Substitutions in a nanobody against a Streptomyces LysR family regulator

The target is a LysR family transcriptional regulator from Streptomyces, possibly a single domain of it: MELRSLRHFSALAETLNFRVAAEHLHLTQPALTRSIAALERELGVQLFDRDKRHVALTADGAELLERAGEVLADAERLPPPPRG

The starting binder is a nanobody, numbered sequentially along its chain: EVQLVESGGGLVQPGGSLRLSCAASGRTSGINAMGWFRQAPGQEREFVALIFRITGITDYSDSAKGRFTISRDNAKNTVYLQMNSLKPEDTGVYFCAAIVRTPGRTEYWGQGTQVTVSS

Here is the predicted structure of the unmutated complex.
């Protein structure tokens, strides 16, 4: 699971709005949708409930969001690896 | 339960700047977003700015864009509103809000801090 996928997930999870999250990430809405679907497939769980008119977190999504906050905070404190 | 304490309000001339602060305490781990709303006398409370806790995504009202900047210090559970190029129409009581989401949506409010922009 890549940090990029976790950033995409966190933006949607916090805003619960594909348009707002996609704008922040500089993605199209279809690209964000594909990224979320790919993450759900990789993890084998649904992270969002998208029935009908709104986006909501599932229980698995809420658990991942809590963990994502910890992982992303730690990654921001580490210097990027050198490119050689 | 979340408690919010605002500070930084005051009297300033048109064109001036103020920086508001809002410190959250209590059960802060559930906060999804923090932000600022304002209310002028005889007006309804209106949205000013919002920042999400994990991603730092911001949202601004049309009147705030380009003049106000919301920022955060997650270690201190504190958000800031830097207000530049203030106008008399920015006068009002500025309320800090914290939004807790799951399940449903719960909002906590501070007591408000007065901002007055006048010659």

Nothing here comes from measurement; all structures and outcomes are predicted.

Trial 1. Is predicted binding preserved in the Phe52Ser + Arg53Leu variant? Result: No, it is greatly reduced. In the starting binder's CDR2 loop, Phe52 rests against target Glu14 and Thr15, and the backbone of Arg53 hydrogen-bonds to Glu14. The variant cannot be placed reliably. Losing the aromatic ring may matter, but neither substitution is tested alone.

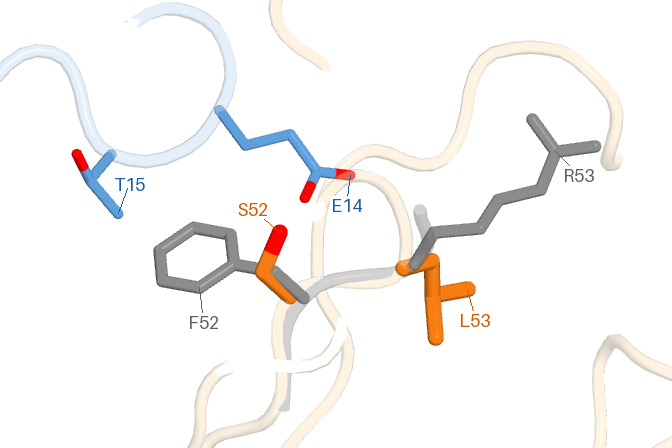
Phe52Ser + Arg53Leu overlaid on the earlier pose by target Glu14 and Thr15, with old side chains gray, new ones orange and target residues blue. Each close-up shows one of several predicted models, with close polar atoms joined by dashes; some don't hold up in repeat predictions, and the text doesn't count them.

Trial 2. Would the Arg53Lys + Ile54Asn variant be expected to lose grip on the target? Result: Yes, its grip would loosen sharply. Binder Ile54 bonds to target Glu14 through its backbone and lies against Glu14, Leu65 and Gly69. No dependable pose emerges. Lysine keeps the charge at 53, so polar asparagine on a partly hydrophobic patch is the likelier problem.

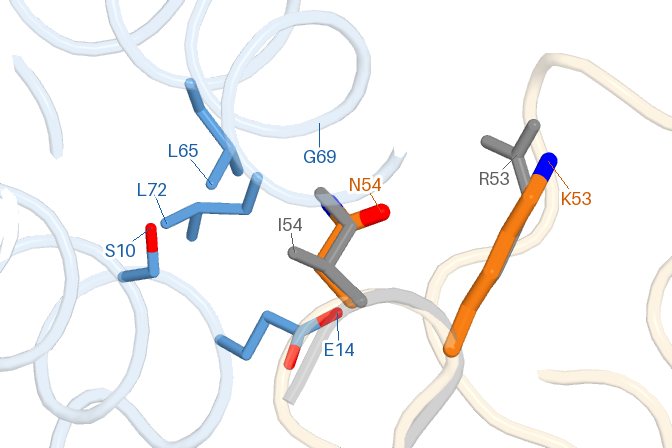
Arg53Lys + Ile54Asn overlaid on the earlier pose, near target Glu14, Leu65 and Gly69.

Trial 3. In what direction, if any, would Asn32His + Phe52Ser + Ile54His + Arg101Trp move predicted binding? Result: Steeply downward. Besides the two CDR2 contacts, this alters CDR1's Asn32, which hydrogen-bonds to the backbone of target Glu14, and CDR3's Arg101, which touches target Leu16. The variant's placement is too uncertain to single out a cause.

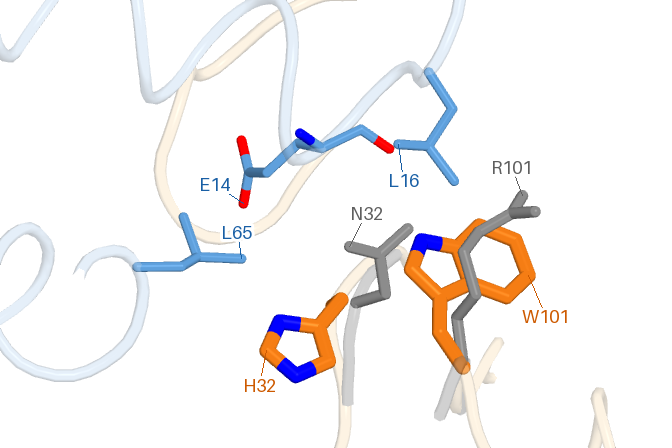
Arg101Trp and Asn32His overlaid on the earlier pose, near target Glu14, Leu16 and Leu65.

Trial 4. In which direction does Phe52Leu + Ile54His push modelled binding? Result: Far downward. Leucine keeps binder position 52 hydrophobic but lacks a flat ring, while histidine brings polarity toward target Leu65. Either could explain why no convincing complex forms.

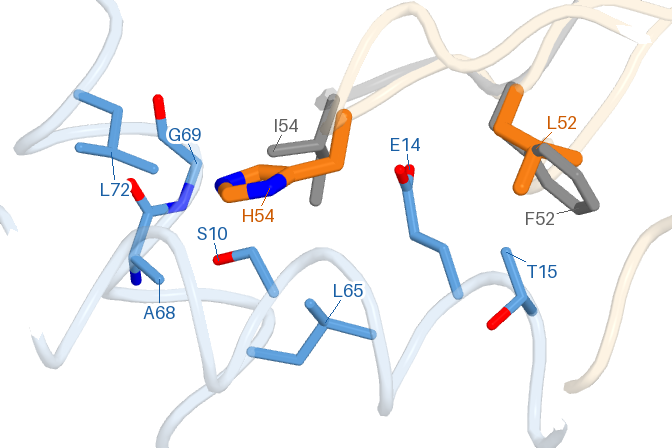
Phe52Leu + Ile54His overlaid on the earlier pose, near target Glu14, Thr15 and Leu65.

Trial 5. Is Asn32Asp + Phe52Tyr + Ile54Val + Thr55Lys a predicted improvement or regression over the current lead, still the starting design? Result: A large regression. Binder Thr55 sits against target Ser10 and Ala11 and hydrogen-bonds to Glu14 through both backbone and side chain. Long lysine may not fit there, and Asp32 may repel Glu14, though no trustworthy pose is available to check.

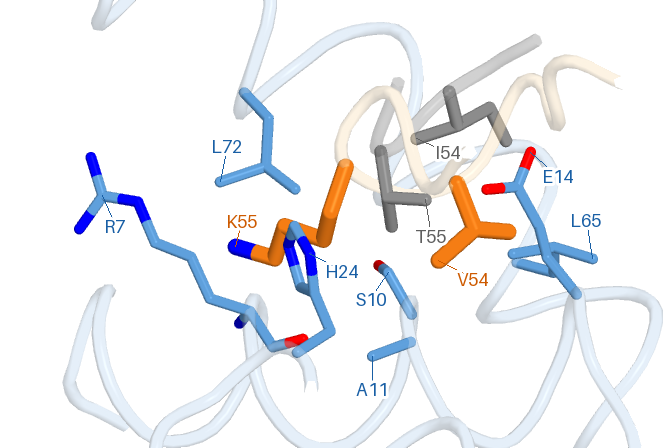
Ile54Val and Thr55Lys overlaid on the earlier pose, near target Ser10, Ala11 and Glu14.

Trial 6. Is the predicted effect of Phe52Ile + Ile54Phe + Thr55Leu + Ile57Val on affinity positive, negative or null? Result: Strongly negative. Binder Ile57 originally meets target Ala11, Thr15 and His24. All the new side chains are hydrophobic, yet the variant finds no settled position. Shape probably matters too, and Leu55 lacks threonine's hydroxyl for bonding to Glu14.

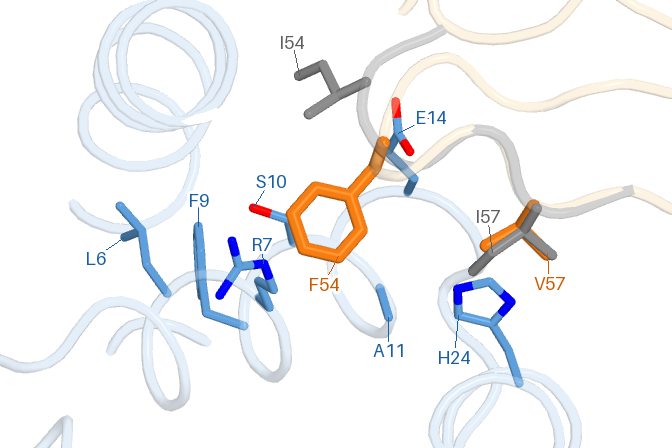
Ile54Phe and Ile57Val overlaid on the earlier pose, near target Ser10, Ala11, Glu14 and His24.

Trial 7. Does predicted binding survive Asn32Tyr + Ile57Thr? Result: No, it falls sharply. Tyrosine replaces the small amide that reaches the backbone of target Glu14, and threonine offers less nonpolar surface to Ala11, Thr15 and His24. With the pose unresolved, both remain suspects.

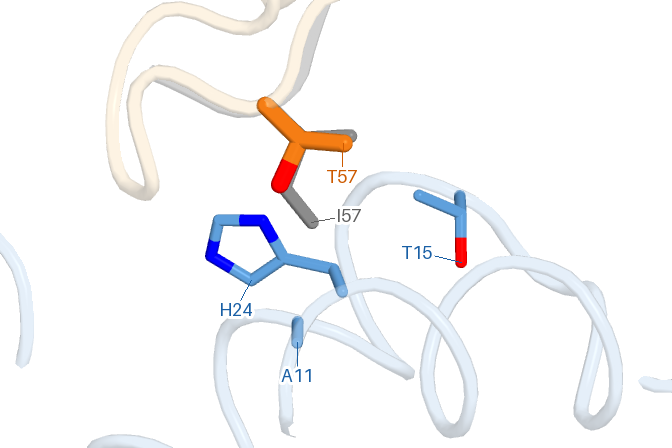
Ile57Thr overlaid on the earlier pose, near target Ala11, Thr15 and His24.

Trial 8. Would Phe52Trp + Ile57Phe loosen the modelled grip? Result: No, it stays about the same. Trp52 keeps target Glu14 and Thr15 and adds His24, while Phe57 trades Ala11 and Thr15 for Leu25, retaining His24. The binder shifts, its Asp59 gaining a hydrogen bond to His24 and its Arg101 leaving Leu16. Gains and losses seem to cancel, and the starting design remains the current lead.

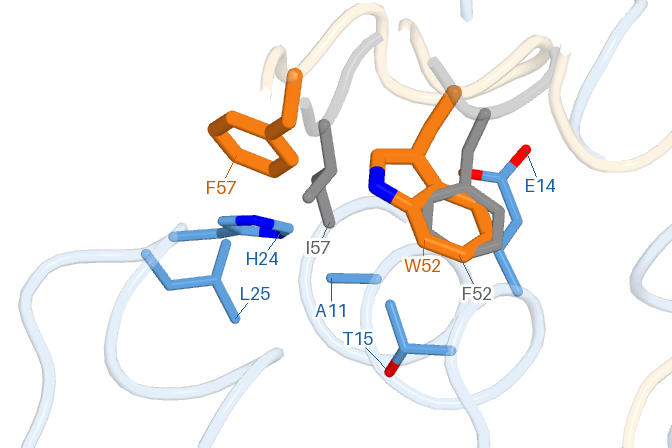
Phe52Trp + Ile57Phe with target Ala11, Glu14, Thr15, His24 and Leu25.

Trial 9. Which way, if any, would Met34Ile + Phe52Tyr + Ile54Val + Ile57Met move predicted binding? Result: Upward. Tyr52 and Val54 keep their predecessors' contacts, flexible Met57 holds target Ala11 and His24 but releases Thr15, and position 34 makes no lasting contact. The pose shifts, again bonding binder Asp59 to His24 and parting Arg101 from Leu16. No one substitution can be credited, and all four enter the current lead. Tyr52 and Val54 also appeared in trial 5, which casts suspicion on Asp32 or Lys55 there.

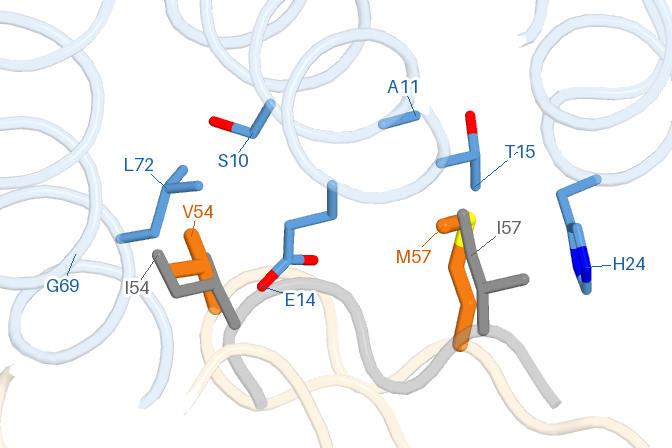
Ile54Val and Ile57Met with target Ala11, Glu14, Thr15, His24 and Gly69.

Trial 10. Where does Tyr52Phe + Met57Leu + Arg101Asn + Arg105Pro push computed binding? Result: Far downward. In the current lead, binder Arg101 leans on target Leu65, while Arg105 has no stable contact. The variant yields no credible pose. Phenylalanine was tolerated at 52 initially, so branched Leu57, shorter Asn101 or a proline reshaping CDR3 seem likelier causes.

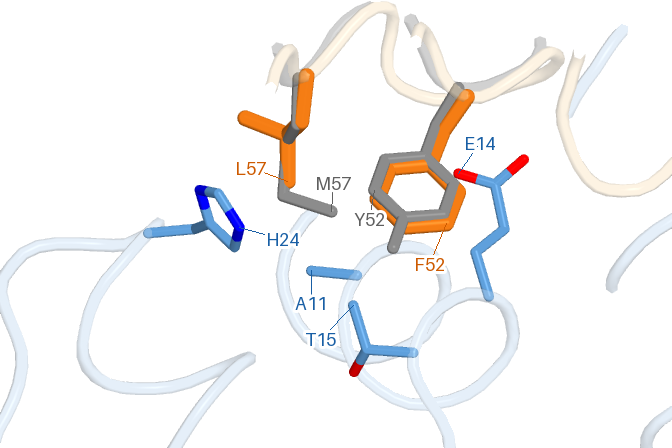
Met57Leu and Tyr52Phe with target Ala11, Glu14, Thr15 and His24.

Trial 11. For predicted binding, does Ser29Arg + Arg53Lys improve on the current lead or fall behind it? Result: It improves on it. Binder Ser29 in CDR1 had no steady partner, whereas long, positive Arg29 forms a salt bridge with target Glu66, a plausible source of the gain. Lys53 keeps the backbone bond to Glu14, supporting the suspicion of Asn54 in trial 2. Both substitutions are carried forward.

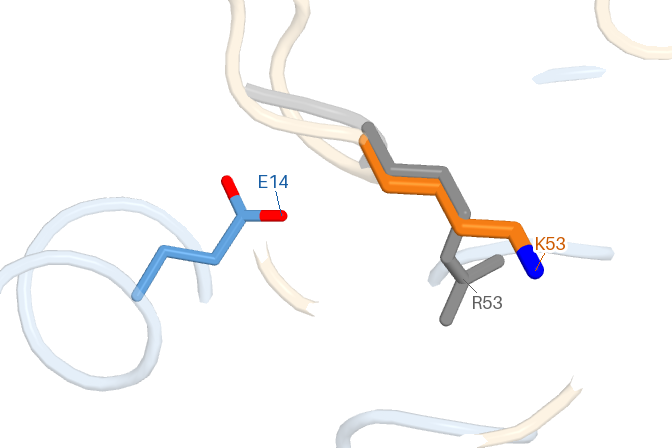
Arg53Lys with target Glu14.

Trial 12. Is the expected effect of Val54Arg + Thr55Asn on affinity positive, negative or null? Result: Strongly negative. Both original binder residues bond to target Glu14 and fit against its helix. Arginine might seem a good partner for glutamate, but no reliable pose results. Its bulk and charge may be unwelcome beside Leu65 and Gly69, and asparagine may not reproduce threonine's fit.

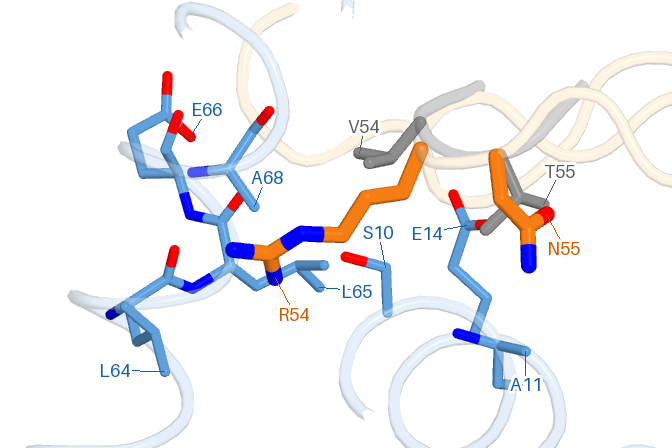
Val54Arg + Thr55Asn overlaid on the earlier pose, near target Ser10, Ala11, Glu14 and Leu65.

Trial 13. Is modelled binding maintained with Val54Ile + Met57Phe? Result: No, it is reduced. Ile54 keeps valine's contacts, and Phe57 adds target Leu25 to Ala11 and His24. The contacts do not explain the decline, and touching more residues is evidently no guarantee of a gain.

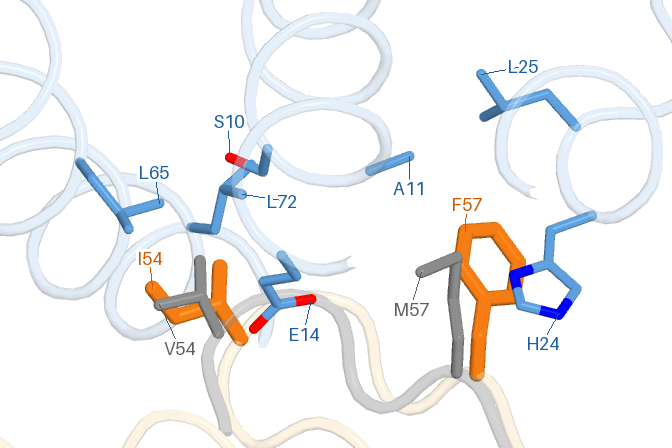
Val54Ile + Met57Phe with target Ala11, Glu14, His24, Leu25 and Leu65.

Trial 14. Is Tyr52Phe + Met57Ile + Ile99Thr + Arg101Tyr predicted to lose grip? Result: Yes, severely. Phe52 keeps the same partners, Ile57 swaps target Ala11 for Thr15, and position 99 stays without steady contact. Tyr101 spreads from target Leu65 to target Leu57 and Ala62. However, binder Asn32 and Asp59 lose their hydrogen bonds to Glu14 and His24, which may outweigh the extra packing.

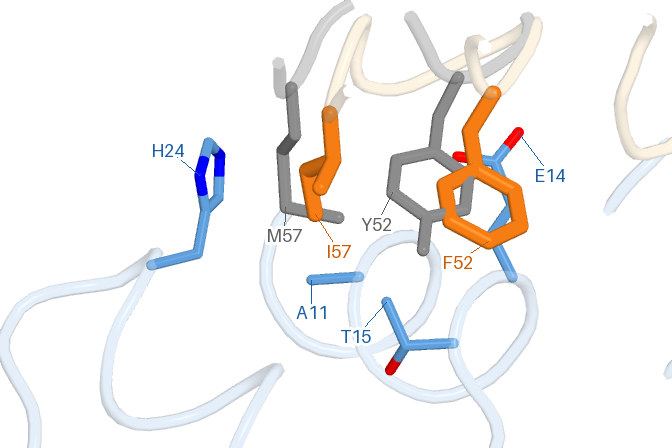
Met57Ile and Tyr52Phe with target Ala11, Glu14, Thr15 and His24.

Trial 15. In what direction, if any, would Ile99Thr + Thr106Tyr shift predicted binding? Result: Upward. Neither CDR3 position steadily touches the target before or after, but binder Pro103 now settles against target Thr15 and Leu16. The effect is probably indirect, through the loop's shape. Both substitutions join the current lead.

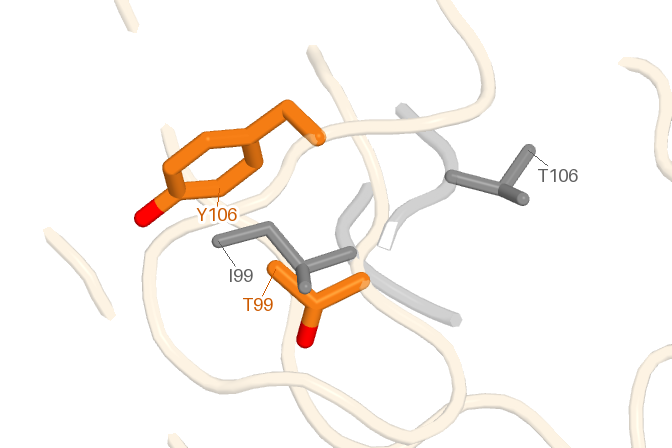
Ile99Thr + Thr106Tyr, with no target residue close enough to draw.

Trial 16. Which way does Val54Ile + Val100Ile push computed binding? Result: Nowhere; it roughly stays put. Ile54 retains the backbone bond to target Glu14 and its fit on Leu65 and Gly69, but no longer lies against Glu14. Position 100 has no lasting contact either way, and binder Arg72 gains a salt bridge to target Glu76. The current lead is unchanged. This tolerance of Ile54 hints that Phe57 was the liability in trial 13.

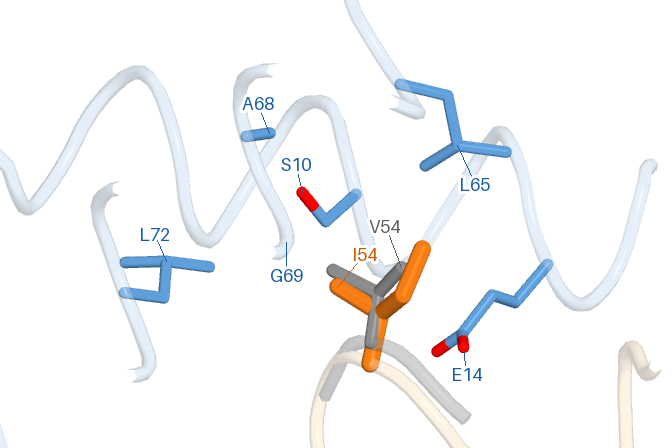
Val54Ile with target Glu14, Leu65, Gly69 and Leu72.

The best design overall comes from trial 15 and carries Ser29Arg + Met34Ile + Phe52Tyr + Arg53Lys + Ile54Val + Ile57Met + Ile99Thr + Thr106Tyr. It is predicted to bind far better than the start, with moderate confidence in its interface.

Final sequence: EVQLVESGGGLVQPGGSLRLSCAASGRTRGINAIGWFRQAPGQEREFVALIYKVTGMTDYSDSAKGRFTISRDNAKNTVYLQMNSLKPEDTGVYFCAATVRTPGRYEYWGQGTQVTVSS

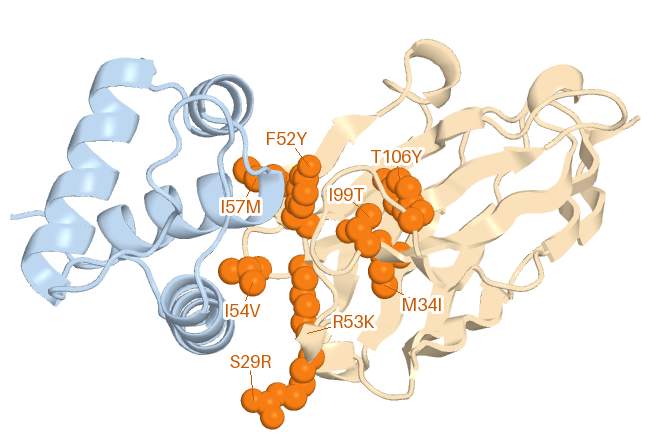
The whole final complex, target pale blue and binder pale orange, with side chains that differ from the start as orange spheres.

The predictions favor a binder built around target Glu14, hydrogen-bonded by the backbone of binder positions 53 to 55 and the side chains of Thr55 and Asn32. They favor an aromatic ring at 52 against Glu14 and Thr15, valine or isoleucine at 54 against Leu65 and Gly69, and lysine or arginine at 53. Around this core, the best design places Met57 on target Ala11 and His24, Asp59 by His24, Arg29 opposite Glu66, and Pro103 on Thr15 and Leu16.

Substitutions came in groups, so the warnings are inferences. The predictions argue against replacing Asn32 or Thr55, removing the ring at 52, putting polar or bulky side chains at 54, and trading hydrogen bonds for extra hydrophobic contact.